# Reshaping a nanobody against a bacterial Fic/DOC family protein

Our target is a bacterial Fic/DOC family protein, or possibly one domain of it: MNHFRAFDFILQNYAQSLNEKIIKHLHKILKTNTTDADLDWFNVGEYKALANTIGDKENSPPDKVTSDMEKLIDDYLMLSKYDFHTLLKFHVDFEAIHPFQDGNGRVGRLLLFKECLNHGIIPFIIDNDHKQFYSRGLREIYRESGYLTDTCLSAQDKYTAYCKHFVKDFR

Our starting binder is a nanobody of 116 residues: EVQLVESGGGQVETGGSLRLSCQASGSNFEDYLLAWFRQRPGKEREFVATIDDDEYTLTYGSSVKGRFTISRDNAKSTVYLQMNSLKPEDTAVYYCYAKNIFSSSWGQGTQVTVSS

Computed backbone of the complex, before any changes:
Amino acid sequence: MNHFRAFDFILQNYAQSLNEKIIKHLHKILKTNTTDADLDWFNVGEYKALANTIGDKENSPPDKVTSDMEKLIDDYLMLSKYDFHTLLKFHVDFEAIHPFQDGNGRVGRLLLFKECLNHGIIPFIIDNDHKQFYSRGLREIYRESGYLTDTCLSAQDKYTAYCKHFVKDFR
Amino acid sequence: EVQLVESGGGQVETGGSLRLSCQASGSNFEDYLLAWFRQRPGKEREFVATIDDDEYTLTYGSSVKGRFTISRDNAKSTVYLQMNSLKPEDTAVYYCYAKNIFSSSWGQGTQVTVSS
């Protein structure tokens, strides 16, 4: 549903350089139709108002999100090469900031998909079969970077087979 | 759709602890954002805590952060609220809430009373 609309946006805009406007717009697409009055504080399309955490780790505090995101994007855009490792590092750093009140995982994975397309890297989707291993990979990233890498490579292999099915229609 | 039943409410002294449980029935529990809200006497319903369905991102209201802990057990279709260091101002009806992209559901509420 909203994921399909987000993928449509990415397919139309993948070559556009990463920026804050794209990141916020993806969140807006994903969270549109959450207009219940009891949840106005979710800040659809805008950065979080309240601090959040993943497990015991605190993410960037709300008053640091804008500056942390600006630095992340600036550092990323200044890279001399873009490969699977540098895209995963961006993803890990984005999730550590956790800039939105919710939906950060989905936005982060969509950005990773977009940037794979932008840099000629075969993209991937984390499905239910990969989800637990992906989550472990993020938690363990500073102790064992291989868990996240292996999970994403496995998801990329699955996507490669999927793309071969549809690539002839691309021409 | 999901049906929600809270339990674990009751009376407790200031500084005490209480654990609320919310049992969900229905399908696809793992796809729901789960939350606790409360309604204090004479006040509007207010947000207490939430845990999402994707990376289990946690958010707490400022008045409860550091004292309350939300958690979920998808295998048991249950969300919990561990309440520590309780204060009289925590006296409220506590509501379980579940939301996905299609629907939202509220529990009936459970009373928590914190005596001085």

Let's walk across the site. On one side, the target presents the basic residues R106, R109 and K131, near its E95, G105 and Y134. Its loop from L50 to G55 offers exposed backbone, and its H98, Q101 and D102 offer polar side chains. Its stretch from N33 to W41 includes the acidic D36 and the hydrophobic L39.

Numbering is sequential along each chain, and from here on, residues belong to the binder unless I assign them to the target. Every structure and every effect on binding that I describe is computed, not measured.

## 1. D53→T + E55→D + T57→L

We begin in CDR2. D53 forms a salt bridge with target R106, E55 rests against target G105 near target E95, and T57 contacts target N52 and hydrogen-bonds to target H98.

The predicted verdict is strongly destabilizing for binding. No reliable placement emerges for this candidate. Losing a salt bridge and a hydrogen bond could explain that, but we cannot separate the substitutions. The starting design remains the running best.

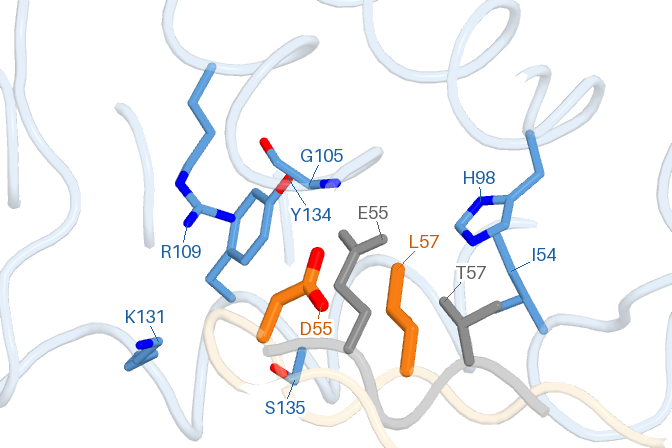
E55→D and T57→L near target H98, G105 and R109, with old side chains gray, new ones orange and target residues blue. Throughout, dashed lines are the polar contacts of just the one model drawn; the description keeps to bonds found in a majority of the models.

## 2. Y56→G + K99→R

Y56, in CDR2, only brushes target T53. K99, in CDR3, lies against target T34 and L39 and pairs with target D36.

This pair is predicted to stabilize the complex, and we carry it forward. G56 still brushes target T53. R99 bridges to both target D36 and D102 and contacts target F42, although it nears the positive target K31. Arginine's broad charged group may suit these acids, but removing the tyrosine could also contribute.

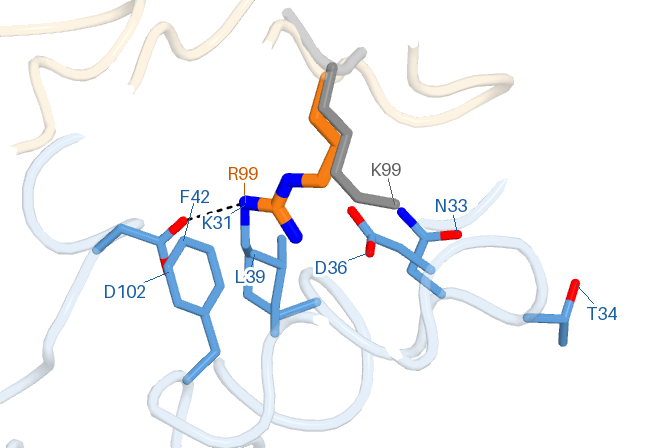
K99→R with target K31, D36, L39, F42 and D102.

## 3. G56→R + S104→T

Both positions are peripheral: G56 grazes target T53, and S104, in CDR3, grazes target T35.

This candidate's affinity is estimated to be lower than that of the running best, so we drop it. T104 hydrogen-bonds to target T35 and contacts target D36, while R56 finds no firm partner. The added contacts don't explain the loss; perhaps giving up glycine's flexibility is costly.

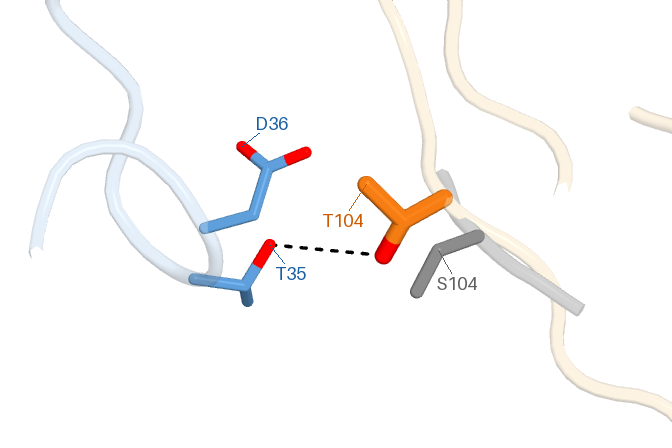
S104→T beside target T35 and D36.

## 4. L33→N + L58→I + I101→T

L33, in CDR1, rests against target D102. L58, in CDR2, pairs backbone to backbone with target T53, and I101, in CDR3, just reaches target N33.

With these substitutions, the complex is expected to be more stable, and this becomes the running best. N33 hydrogen-bonds to target D102, I58 keeps the backbone bond, and T101 skims target T34 and T35. R99 also moves away from target K31. An amide plausibly suits an acidic neighbor better than leucine does, though the gain belongs to the set.

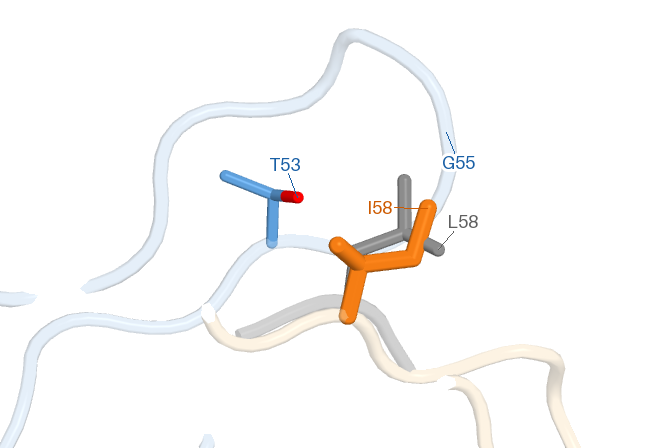
L58→I beside target T53 and G55.

## 5. D52→T + G56→I + F102→Y

D52, in CDR2, sits near the like-charged target D102. G56 lightly touches target T53 through G55, and F102, in CDR3, grazes target T35.

The computed verdict is destabilizing, and we keep none of these. T52 contacts target D102, I56 gains a backbone bond with target G55, and Y102 stays peripheral. But D53 loses its salt bridge to target R106, and D54 its bridge to target R109. Those losses may outweigh any relief of repulsion.

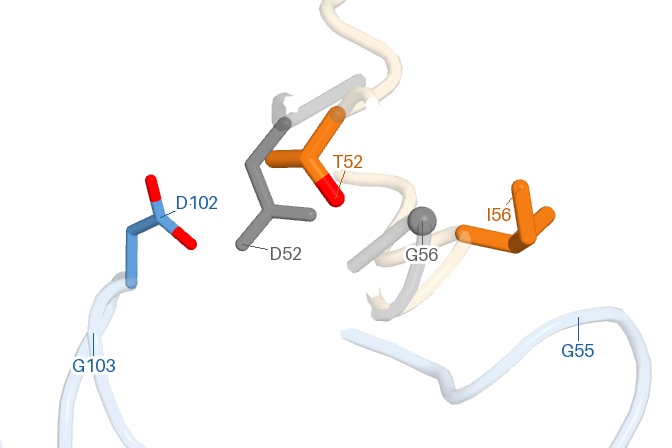
G56→I and D52→T with target G55, D102 and G103.

## 6. D53→Y + R99→F

D53 pairs with target R106. R99 pairs with target D36 and lies along target T35 and L39.

The modelled outcome is a greatly destabilized complex, so the running best stands. Y53 hardly reaches target R106, and F99 rests on target D36 and L39. Neither ring offers a complementary charge, so the missing salt bridges are the likely cause.

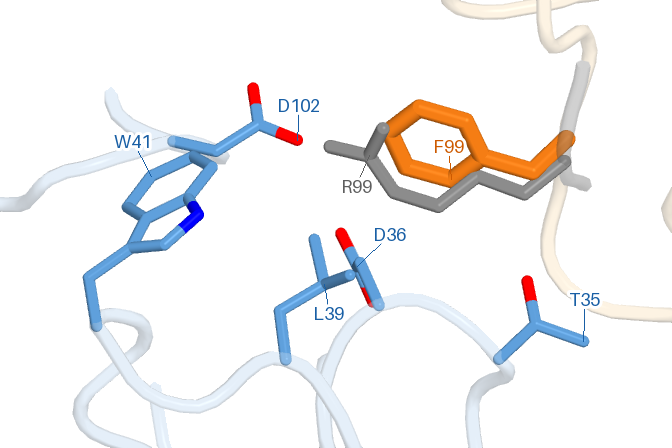
R99→F with target T35, D36 and L39.

## 7. E55→F + I58→K

E55 hydrogen-bonds to the backbone of target G105, close to the acidic target E95. I58 holds the backbone bond with target T53.

Estimated affinity is lower than that of the running best, and we move on without them. F55 nestles among target I54, E95, H98, G105, Y134 and L138, and K58 keeps the backbone bond. However, D54 loses its bridge to target K131 and its contact with target R106. The ring may fit at its neighbor's expense.

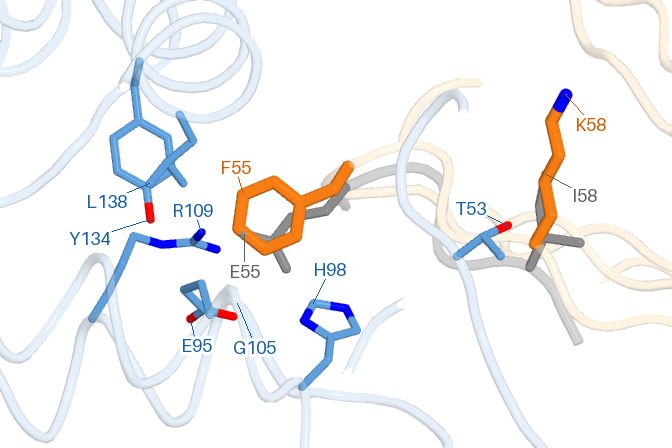
E55→F and I58→K with target T53, E95, H98 and Y134.

## 8. E55→R + T59→Y

E55 again starts against target G105, near target E95. T59, also in CDR2, contacts target L50 and hydrogen-bonds to target Q101.

If the binder acquires both, the complex is predicted to be far less stable, so we discard them. The bound arrangement is too uncertain to read. Arginine might complement target E95, but it could also repel target R109, and tyrosine may be too large for threonine's place.

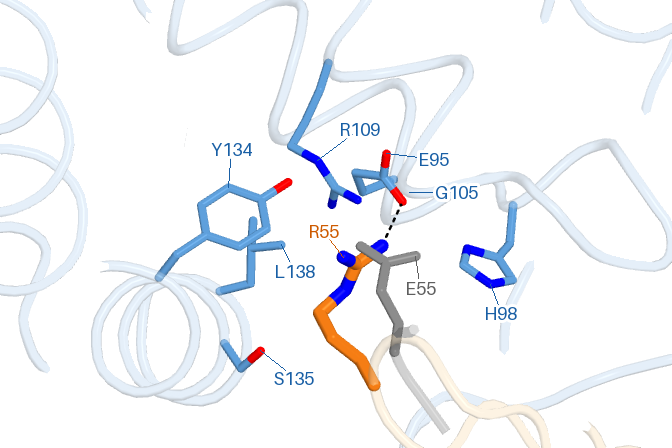
E55→R with target E95, G105 and R109.

## 9. D54→W + N100→L + S103→L

D54, in CDR2, bridges to target R109 and K131 and leans on target R106. In CDR3, N100 makes a backbone hydrogen bond to target T35, which S103 merely brushes.

The predicted verdict is strongly destabilizing, and nothing carries forward. W54 lies against target R109, I126, K131 and Y134, L100 has no lasting contact, and L103 stays marginal. D31 and D53 now pair with target K131, but D53 releases target R106. This rearrangement apparently cannot replace the original polar contacts.

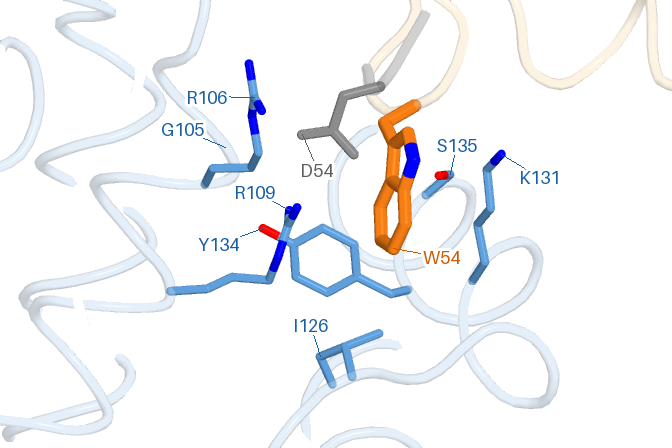
D54→W with target R106, R109, K131 and Y134.

## 10. D52→Y + R99→Q

D52 neighbors target D102, while R99 contacts target T35 and L39 and bridges to target D36.

These substitutions are computed to destabilize the complex severely, and we set them aside. No dependable binding geometry appears. Glutamine cannot supply arginine's charge, and tyrosine may crowd position 52; either could matter.

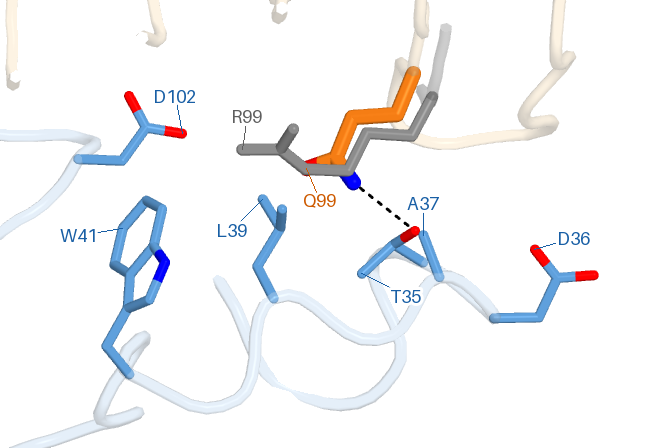
R99→Q with target D36, L39 and D102.

## 11. Y97→S + S104→T

In the running best, these CDR3 residues make only glancing contacts, Y97 with target L39 and S104 with target T35.

Affinity is estimated to be much higher than that of the running best, so we adopt both. S97 has no persistent target contact, and T104 still only grazes target T35. Over in CDR2, E55 gains a salt bridge to target R109 and a hydrogen bond to target Y134. Removing the ring may let the binder settle differently, but local contacts don't explain the gain. Notice that S104→T also appears in the unfavorable candidate 3; neither candidate isolates it.

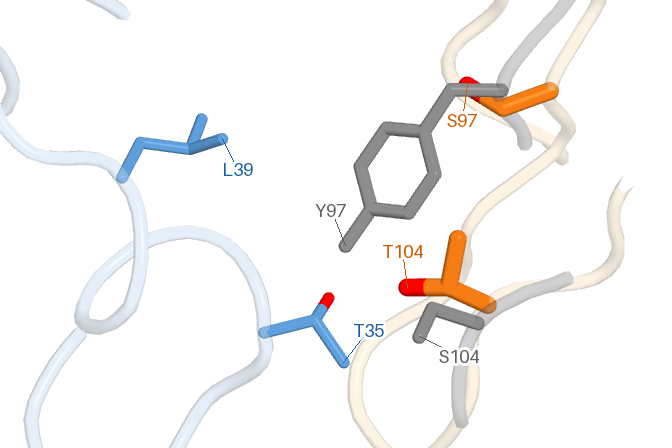
S104→T and Y97→S with target T35 and L39.

## 12. G56→N + N100→Q

G56 skims target T53 through G55, and N100 has its backbone bond to target T35.

With this pair, the complex is expected to be about as stable as before, and the running best stays. Q100 preserves its bond, and N56 adds a backbone bond with target G55, while E55 loses its links to target R109 and Y134. The gains and losses may roughly cancel.

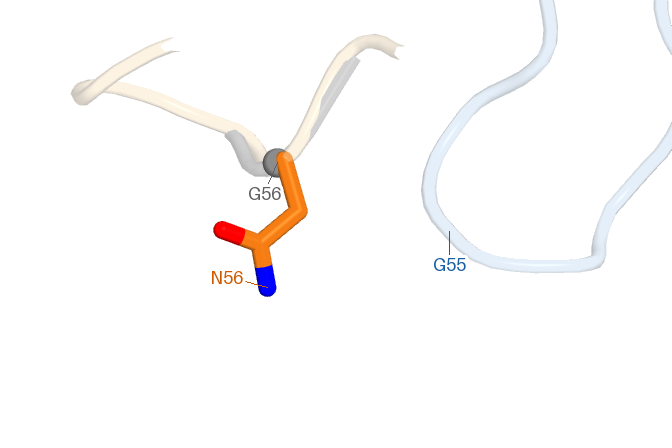
G56→N beside target G55.

## 13. T50→G + I58→R

T50, in CDR2, just touches target W41, and I58 pairs with the backbone of target T53.

The modelled verdict is destabilizing, so neither is retained. G50 loses steady contact, while R58 keeps the pairing and adds a hydrogen bond to the backbone of target G55. The contacts offer little explanation, though glycine might loosen the support beneath CDR2.

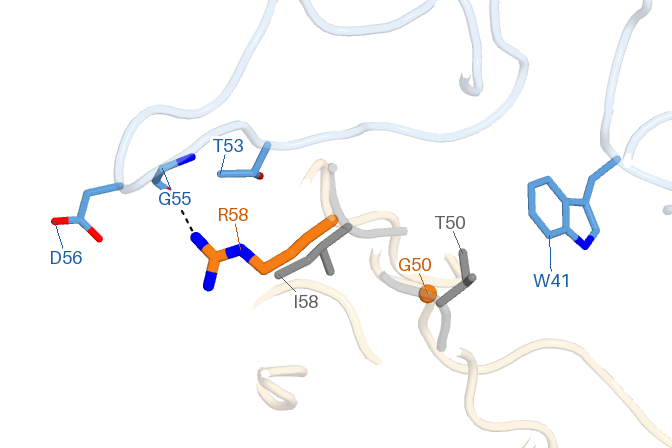
I58→R and T50→G with target W41, T53 and G55.

## 14. E55→G + T57→E + I58→E

E55 now engages target G105, R109 and Y134. T57 contacts target N52 and H98, and I58 bonds with target T53.

Together, these are predicted to destabilize the complex greatly, and we leave them behind. The candidate has no trustworthy bound position. Glycine removes the side chain at 55, and the new glutamates may be poorly placed, which suggests that acids need particular positions in this loop.

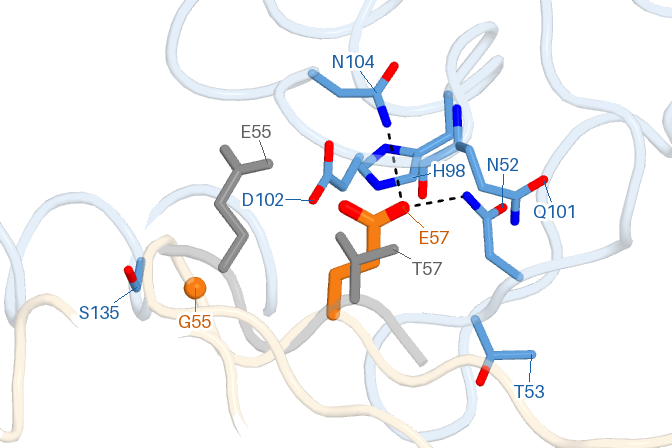
T57→E and E55→G with target N52, H98, Q101 and D102.

## 15. N33→P + D52→G

By now, N33 only brushes target D36 and D102. D52 rests against target D102 despite their shared charge.

This candidate's estimated affinity falls below that of the running best, which we keep. P33 makes no sustained contact, G52 scarcely reaches target D102, and E55 loses target R109 and Y134. Proline and glycine both alter backbone preferences, so they may shift the loops.

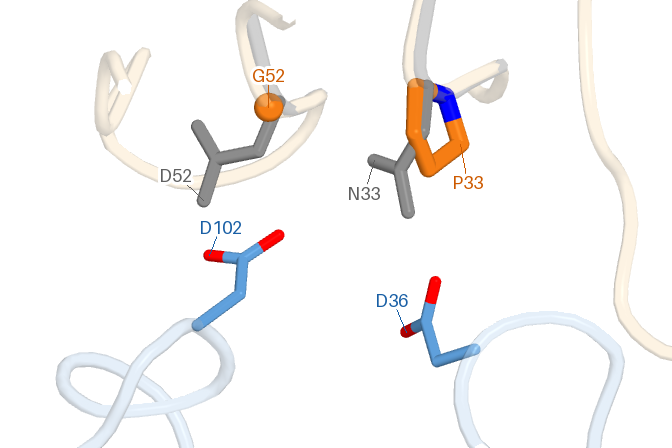
D52→G and N33→P with target D36 and D102.

## 16. E55→F + I58→K

This pair returns on a background where E55 engages target R109 and Y134 as well as target G105. I58 still bonds with target T53.

Assuming the binder acquires both, the modelled complex is less stable, and we decline them. F55 makes the same broad contacts as before, and K58 preserves the backbone bond. D54 again loses its bridge to target K131 and its contact with target R106, supporting the idea that extra packing cannot repay disturbed charge pairing here.

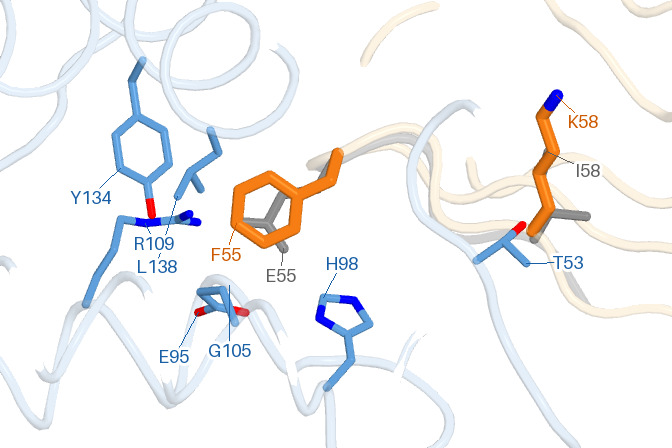
E55→F and I58→K with target T53, R109, Y134 and L138.

## 17. D54→T + R99→D + T101→N

D54 bridges to target R109 and K131, and R99 to target D36. T101 contacts target T34 and pairs with the backbone of target T35.

The computed verdict is strongly destabilizing, and the running best is unchanged. No credible complex emerges. T54 lacks the charge to pair with the basic patch, and D99 would face another acid, both plausible reasons for the decline.

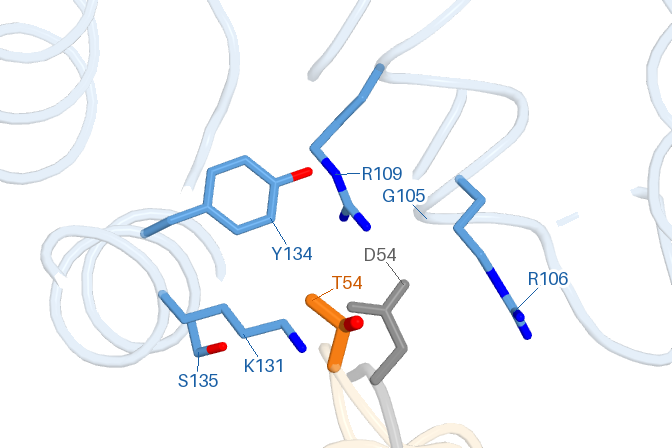
D54→T with target R106, R109 and K131.

## What this target wants from a binder

The overall best is candidate 11, predicted to bind far better than the start, with a confidently modelled interface. It carries L33→N + Y56→G + L58→I + Y97→S + K99→R + I101→T + S104→T.

Here is its sequence: EVQLVESGGGQVETGGSLRLSCQASGSNFEDYNLAWFRQRPGKEREFVATIDDDEGTITYGSSVKGRFTISRDNAKSTVYLQMNSLKPEDTAVYYCSARNTFSTSWGQGTQVTVSS

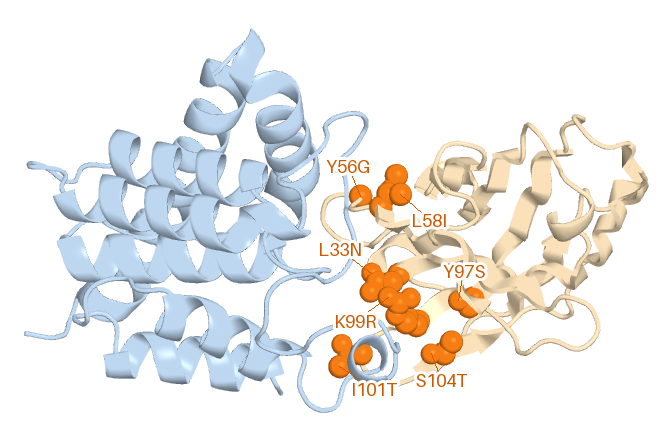
The whole final complex, with the target pale blue, the binder pale orange and side chains that differ from the start as orange spheres.

The predictions favor an acidic CDR2 facing the target's basic patch: D53 for target R106, D54 for target R109 and K131, and E55 for target G105, R109 and Y134. Beside these, the small polar T57 and T59 hydrogen-bond to target H98 and Q101, respectively. Position 58 holds target T53 through its backbone, a bond that survives with leucine, isoleucine, lysine or arginine. In the framework, the aromatic F47 rests on target W41.

In CDR3, the predictions favor a positive side chain at 99 to meet target D36, with N100 and T101 making backbone bonds to target T35. The favored combinations also put glycine at 56 and compact polar residues at 33, 97 and 104, although no substitution is tested alone.

They disfavor combinations that remove or reverse the charges at 53, 54, 55 or 99, even when an aromatic ring adds contact. Replacing D52 to relieve its apparent repulsion brings no predicted gain in any combination tried. So preserve the charge pairs, and judge each new contact by what happens to the rest of the interface.